Mutating a minibinder against a Streptomyces ATPase domain

The target is a Streptomyces protein containing a histidine kinase/HSP90-like ATPase domain. The binding site spans an exposed strand edge and the neighbouring helices and loops. Our 76-residue minibinder starts with a strand paired along that edge and a helix resting against the target's helices.

Target sequence: MTAGHRTSDSVRSRVPRDAADARARVAEAFARAGAATGRPPSPTALGDALLVTSELVSNALRHGGGLTGFAVEWDRAAVTITVADASGELPRLTGGQGGKRDFGPGEGGFGWPLIRLLALEIRLCLPSHGGKTIEVRLPLHRPVA

Starting binder: MTEKEKREAFKKFVDEAKRLFPAWEISHSFEGGIITLKKDSEKNNILYKAQRKSVSEIIRKAFQFFGMNPDPEYLQ

Here is the predicted structure of the unmutated complex.
Amino acid sequence: MTAGHRTSDSVRSRVPRDAADARARVAEAFARAGAATGRPPSPTALGDALLVTSELVSNALRHGGGLTGFAVEWDRAAVTITVADASGELPRLTGGQGGKRDFGPGEGGFGWPLIRLLALEIRLCLPSHGGKTIEVRLPLHRPVA
Amino acid sequence: MTEKEKREAFKKFVDEAKRLFPAWEISHSFEGGIITLKKDSEKNNILYKAQRKSVSEIIRKAFQFFGMNPDPEYLQ
């Protein structure tokens, strides 16, 4: 594939066992993107992607009835992380119960405010037969402060 | 959940997303089961730099919570 890199083996029969496994796959995708383009990803962009990956996988395991799918795709500008779980419930976009402004490791982890800050695009899919997928597009390169 | 309840929950989610993501392009289809939120890339770069500093402690705590070792450049 010449215009971007979509890995069909990202749908391998095994989902990540935990957030650390998922993060390793994201880091590998970042490394492959850097090698393919000759432009190393920003450390900030990698750190952001690893945080988002951890939050998405944690939500699937803690609130989504389990992680049922995971994919990492990339193009010249960005990586897309896809997490699927068994719950048909839409995620809460604010701080969970009572609407508290808690961005720490509470019932909902760090939550959607962090994803909102870091993501370029978010896509939610609710198939008619159940479950949901969340796709988050994140840049490979962040502007220098 | 009934179809009516699903449609109401979907609408509430879209309304909340519009409030929380005001500078984002949002498209949705209940029948398709799809919601897409997309940032304006140029405005996002400006807002990201300013907002990144305001949440640096939260990000640091998230790294600690997940057992991650941040790159020194990341913490600048």
């Amino acid at each position: 594939m010449t215009a971007g890199h979509r890995t069909s083996d990202s749908v391998r029969s095994r989902v990540p066992r935990d957030a650390a496994d998922a993060r390793a796959r994201v880091a590998e995708a970042f490394a492959r993107a850097g090698a393919a383009t000759g432009r190393p990803p920003s450390p900030t962009a990698l750190g952001d992607a690893l945080l988002v990956t951890s939050e998405l996988v944690s939500n699937a395991l803690r609130h989504g009835g389990g992680l049922t799918g995971f994919a990492v795709e990339w193009d010249r500008a960005a990586v897309t992380i896809t997490v699927a779980d068994a719950s048909g419930e839409l995620p809460r976009l604010t701080g969970g119960q009572g609407g508290k402004r808690d961005f720490g490791p509470g019932e909902g982890g760090f939550g959607w405010p962090l994803i909102r800050l870091l993501a370029l695009e978010i896509r939610l899919c609710l198939p008619s037969h159940g479950g949901k997928t969340i796709e988050v597009r994140l840049p490979l390169h962040r502007p220098v402060a | 959940m009934t179809e009516k309840e699903k449609r109401e929950a979907f609408k509430k989610f879209v309304d909340e997303a519009k409030r929380l993501f005001p500078a984002w392009e949002i498209s949705h289809s209940f029948e398709g089961g799809i919601i897409t939120l997309k940032k304006d890339s140029e405005k996002n770069n400006i807002l990201y730099k300013a907002q990144r500093k305001s949440v640096s402690e939260i990000i640091r705590k998230a790294f600690q919570f997940f057992g991650m070792n941040p790159d020194p450049e990341y913490l600048q």

None of these binders has been made or tested, so structures and outcomes alike are predictions. Each step mutates the template, meaning the best design so far.

Step 1. What is the verdict on F13→N for binding?

Prediction: Neutral; binding is about level. In the binder's first helix, F13 lies against target L90, P91, L93 and L124, while asparagine reaches only L90. Binder F21 also trades target L93 for W112. The ring at position 13 seems dispensable, but the template keeps it.

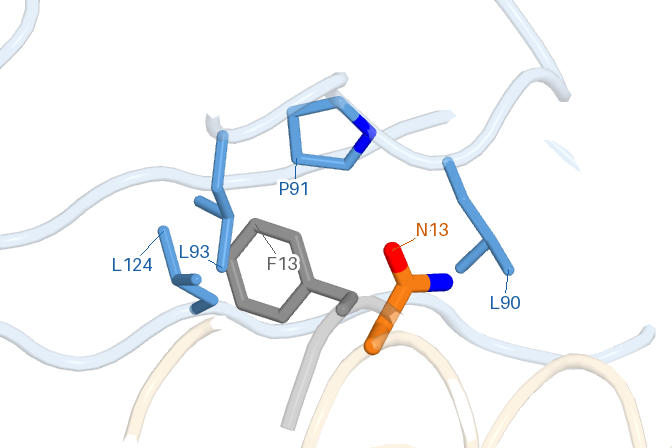
F13→N beside target L90, P91, L93 and L124, with the old side chain grey, the new one orange and target residues blue. These views use one predicted model apiece and draw its polar contacts as dashes; some don't hold up in repeat predictions, and the text doesn't count them.

Step 2. Does binding go down after K39→A?

Prediction: Yes, sharply. K39, on the binder's second strand, hydrogen-bonds to the backbone of target R116, L117 and A119 and leans on L120. Alanine retains only the main-chain bond to L120, and some contacts elsewhere disappear. Lysine's charged tip suits exposed carbonyl oxygens at a helix end, which probably explains the cost.

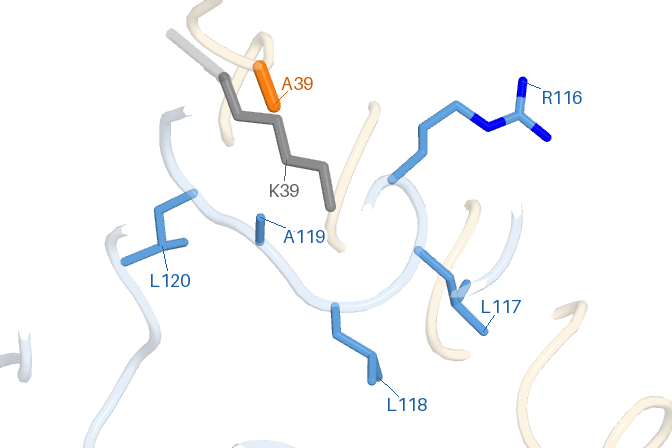
K39→A with target residues R116 through L120.

Step 3. Would the binder bind better or worse after W24→F?

Prediction: Better. This loop tryptophan touches target R116, A119 and I122, and phenylalanine keeps R116 and I122. Elsewhere, binder N44 gains target L120 and binder Y48 gains L118 and P143, while binder E16 loses L93 and binder F66 loses its backbone bond to R23. The smaller ring may let the second helix settle more closely. F24 joins the template.

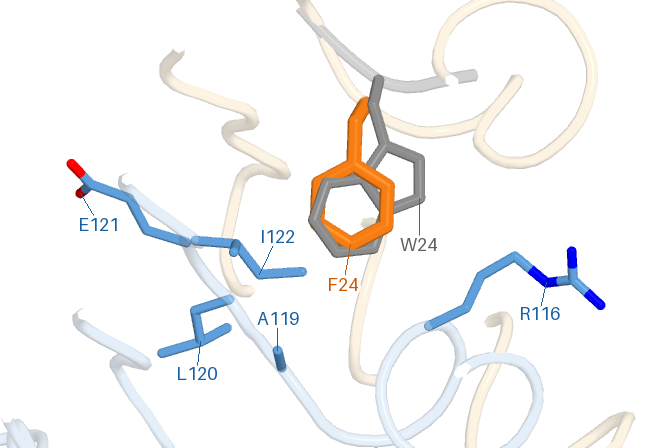
W24→F near target R116, A119 and I122.

Step 4. Is L37→N a gain, a loss or neutral for binding?

Prediction: A large loss. On the binder's pairing strand, L37 bonds backbone to backbone with target I122 and rests its side chain against the same residue. The asparagine variant cannot be placed reliably on the target. A polar amide is probably a poor partner for this greasy patch.

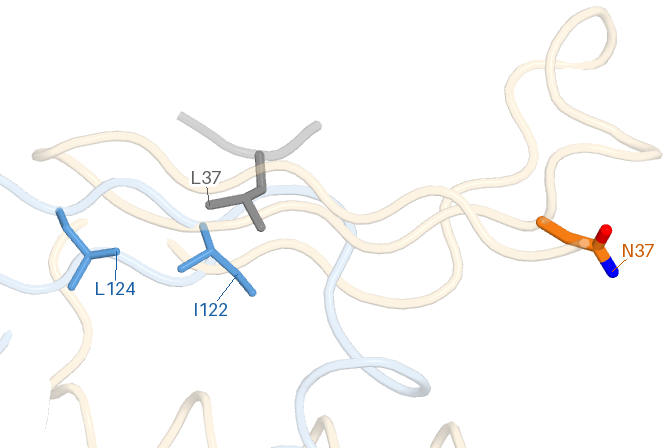
L37→N overlaid on the template's pose, with target I122 and L124.

Step 5. How is binding affected by F66→K?

Prediction: Negatively. In the binder's second helix, F66 meets target S54, E55 and F110. Lysine keeps S54 and E55 and forms a salt bridge with the latter, but loses F110. The charge pair apparently fails to repay the lost aromatic packing.

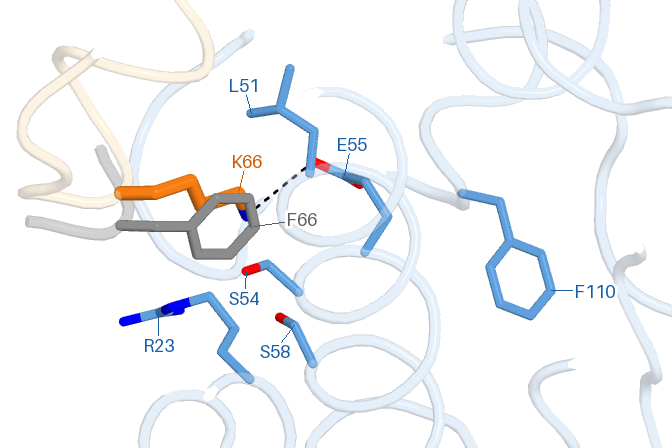
F66→K near target S54, E55 and F110.

Step 6. Is complex formation favoured or disfavoured by L37→V?

Prediction: Strongly disfavoured. Valine is hydrophobic and usually comfortable in strands, yet no convincing complex emerges. It may be too short to reproduce leucine's fit against target I122.

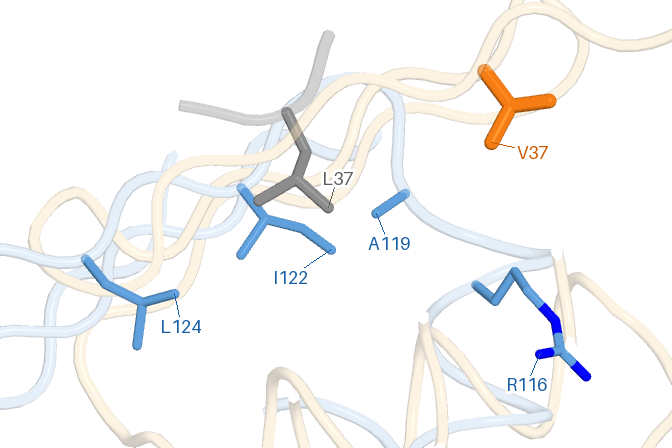
L37→V overlaid on the template's pose, with target R116, A119, I122 and L124.

Step 7. What verdict does F21→Y get?

Prediction: Unfavourable; binding falls steeply. The binder's loop residue F21 nestles among target L93, W112, R116 and I122. Tyrosine adds only a hydroxyl, but the binder's placement becomes uncertain. The pocket may lack room for that group, or a partner for it.

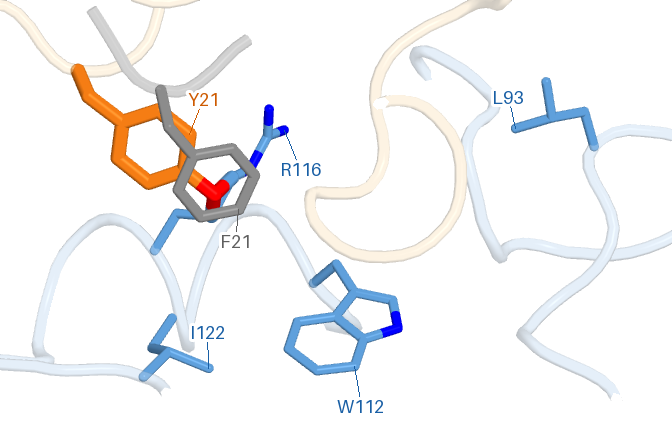
F21→Y among target L93, W112, R116 and I122.

Step 8. Does binding drop after F21→N?

Prediction: Yes, a long way. A small amide replaces the ring in that same pocket, and again there is no dependable bound arrangement. Together with tyrosine, this suggests a need for a nonpolar side chain of closely matched size.

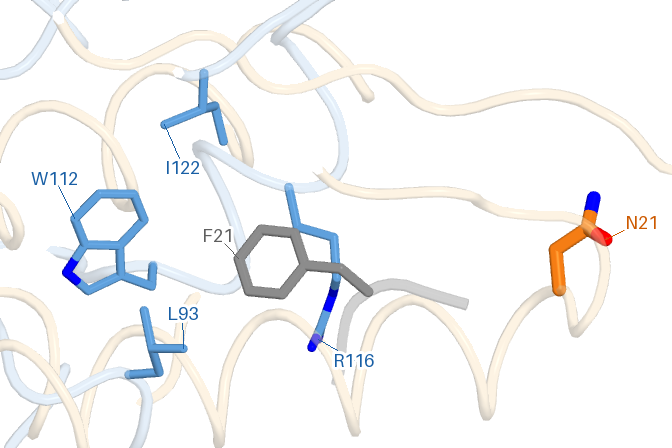
F21→N overlaid on the template's pose, with target L93, W112, R116 and I122.

Step 9. Would binding be better or worse after L37→P?

Prediction: Much worse. The variant finds no trustworthy position. Proline lacks the backbone NH used in strand pairing, so it probably disrupts both the bonding and the packing with target I122.

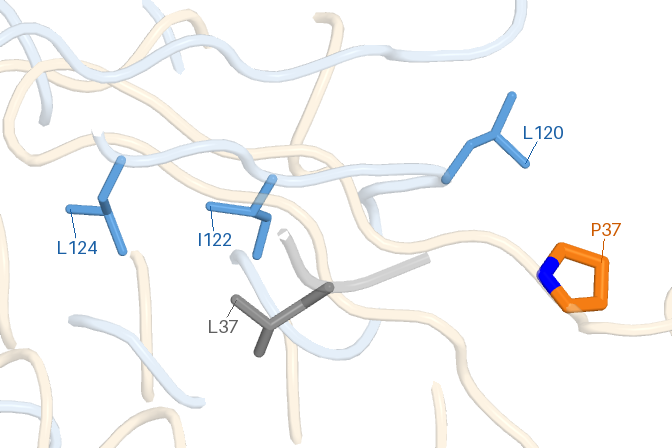
L37→P overlaid on the template's pose, with target L120, I122 and L124.

Step 10. Does K39→M count as a gain, a loss or neutral?

Prediction: A large loss. The binder sits differently, and methionine makes no lasting contact with the target. It has roughly lysine's reach but cannot donate hydrogen bonds to target R116, L117 and A119, so length alone appears insufficient.

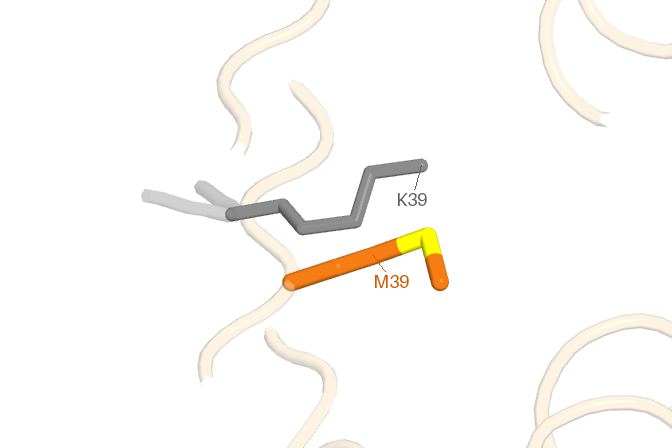
K39→M with the old binder overlaid on the new pose and no target residue near enough to draw.

Step 11. How does K39→Y affect binding?

Prediction: Very negatively. With tyrosine, it is unclear where the binder sits. Its hydroxyl can donate a hydrogen bond, but a neutral, rigid ring presumably cannot imitate lysine's flexible, charged arm at the target backbone.

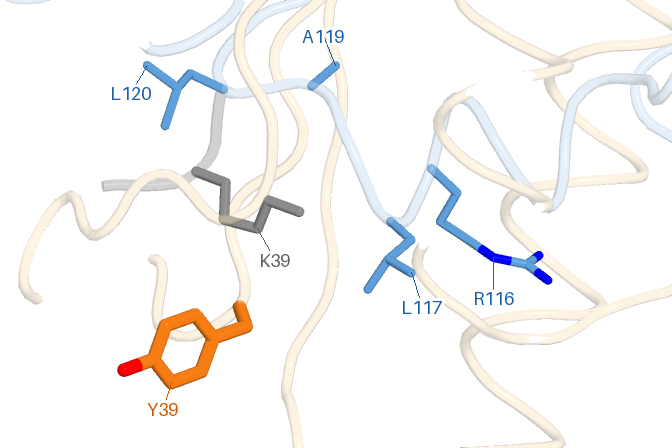
K39→Y overlaid on the template's pose, with target R116, L117, A119 and L120.

Step 12. Does L37→I favour or disfavour the complex?

Prediction: It strongly disfavours it. Even leucine's isomer yields no reliable placement. Like valine, isoleucine branches next to the backbone, which suggests that the fit against target I122 depends on shape as well as hydrophobicity.

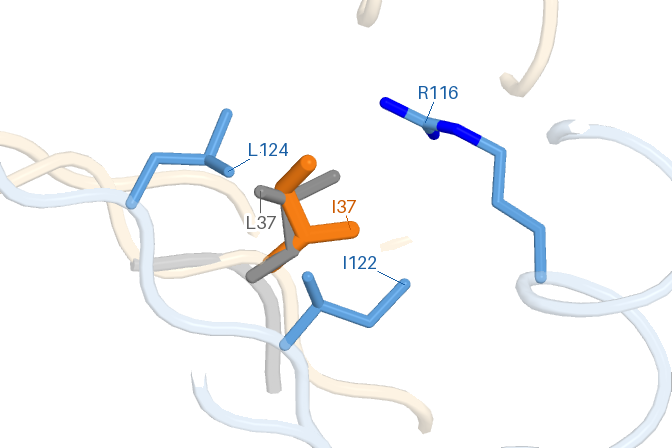
L37→I beside target R116, I122 and L124.

Step 13. What is the verdict on K61→Y?

Prediction: Unfavourable; binding goes down. Neither side chain consistently touches the target from this spot on the binder's second helix. Binder I35 and I58 actually gain contacts with target L124 and F110, respectively, so the contacts do not explain the decline.

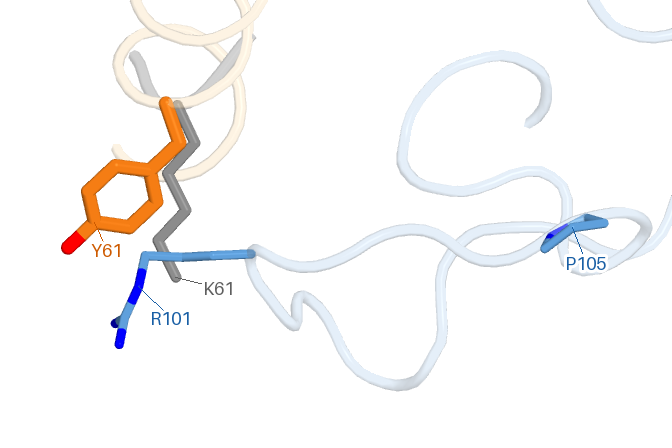
K61→Y with target R101 and P105.

Step 14. Does binding go down after A62→M?

Prediction: No, it goes up. From the binder's second helix, alanine touches only target F110, whereas methionine also reaches L51, G111 and L114. Its flexible chain probably fills spare hydrophobic space. Binder N44 also gains hydrogen bonds to the backbone of target L117 and L118, and binder I35 meets target L124. M62 joins F24 in the template.

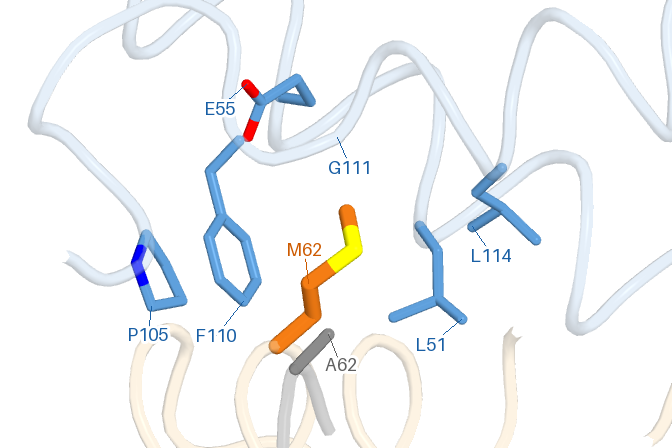
A62→M among target L51, F110, G111 and L114.

Step 15. Would the binder do better or worse after R52→K?

Prediction: Far worse. Binder R52, on the second helix, forms a salt bridge with target D48 in the starting design but only grazes L117 in the template. Lysine holds no stable contact. Binder F24 loses target I122, and binder K39 and N44 lose bonds to target R116 and L118, respectively, although new contacts form with target T44 and L93. The damage may therefore be indirect.

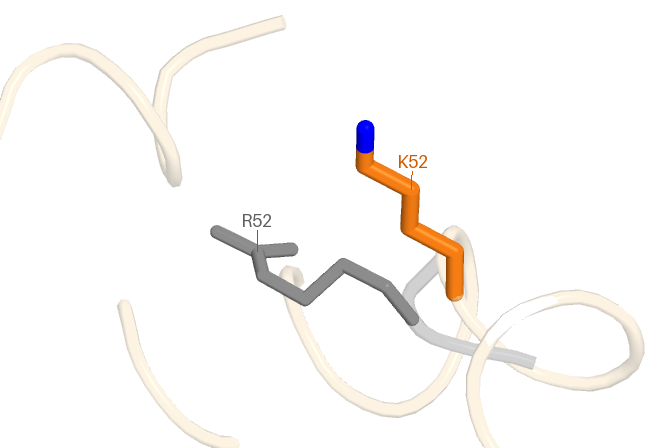
R52→K with the old binder overlaid on the new pose and no target residue near enough to draw.

Step 16. Is F66→I a gain, a loss or neutral?

Prediction: A loss. In this template, F66 lies across target S54, E55 and S58, while isoleucine touches S54 and P105. Binder N44 loses its bonds to target L117 and L118, though binder R52 regains its salt bridge with D48. As with lysine, the result suggests that a broad, flat ring covers this surface better.

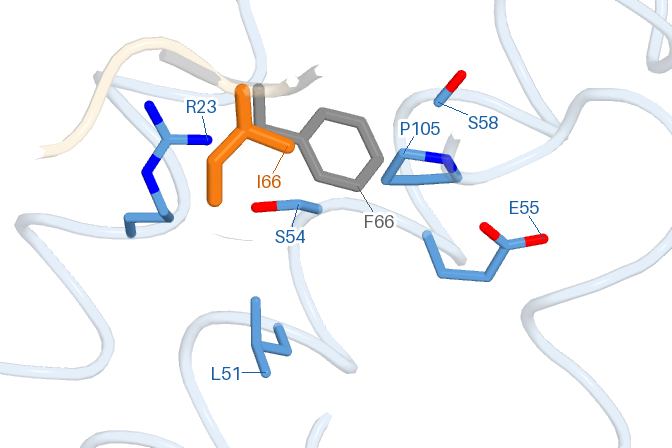
F66→I near target S54, E55, S58 and P105.

Step 17. How is binding affected by Y48→W?

Prediction: Very negatively. Early in the binder's second helix, Y48 rests against target L118, R142 and P143. Tryptophan touches L117 instead, while binder V55 and F65 lose target L114 and G106, respectively. The larger ring may unseat the helix.

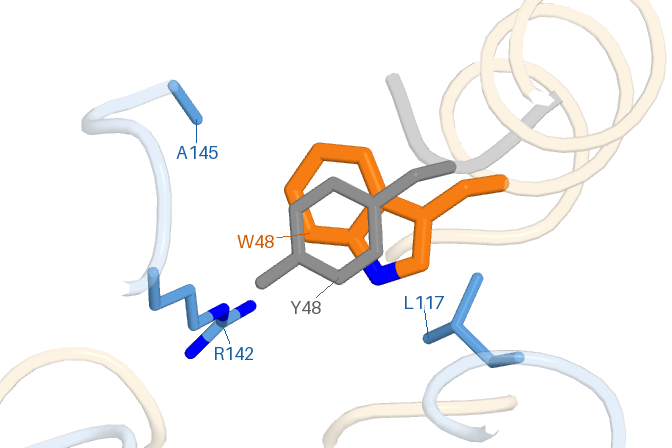
Y48→W with the old binder overlaid on the new pose, beside target L117, R142 and A145.

The best design comes from step 14 and carries W24→F and A62→M. It is predicted to bind far better than the start, with a confidently modelled interface.

Final binder: MTEKEKREAFKKFVDEAKRLFPAFEISHSFEGGIITLKKDSEKNNILYKAQRKSVSEIIRKMFQFFGMNPDPEYLQ

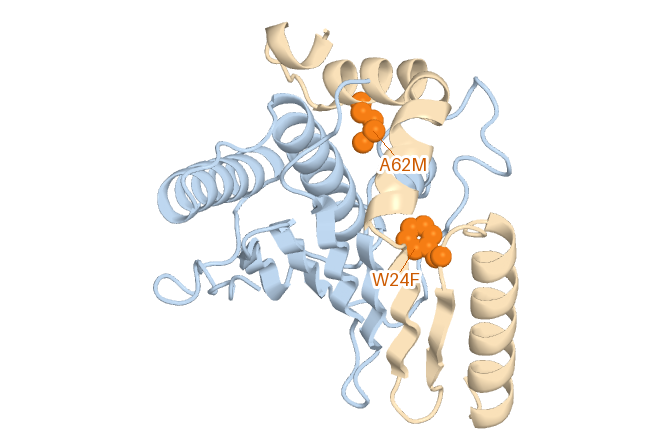
The final complex, with the target pale blue, the binder pale orange and the side chains changed by W24→F and A62→M as orange spheres.

The predictions favour a binder strand that pairs through positions 33, 35, 37 and 39 with target L126, L124, I122 and L120. They prefer leucine at 37 for its apparent fit, and lysine at 39 to bond with the backbone at the target's helix end. In the nearby binder loop, they favour phenylalanines at 21 and 24, against target R116 and I122. Position 13 appears more forgiving.

Along the binder's second helix, the predictions favour tyrosine at 48, arginine at 52, lysine at 61, a long hydrophobic methionine at 62 and a phenylalanine ring at 66. They argue against polar, beta-branched or proline residues at 37, uncharged replacements at 39, polar groups at 21, a bulkier ring at 48, and trading the ring at 66 for a salt bridge. Even swaps that look conservative can carry a large predicted cost on this surface.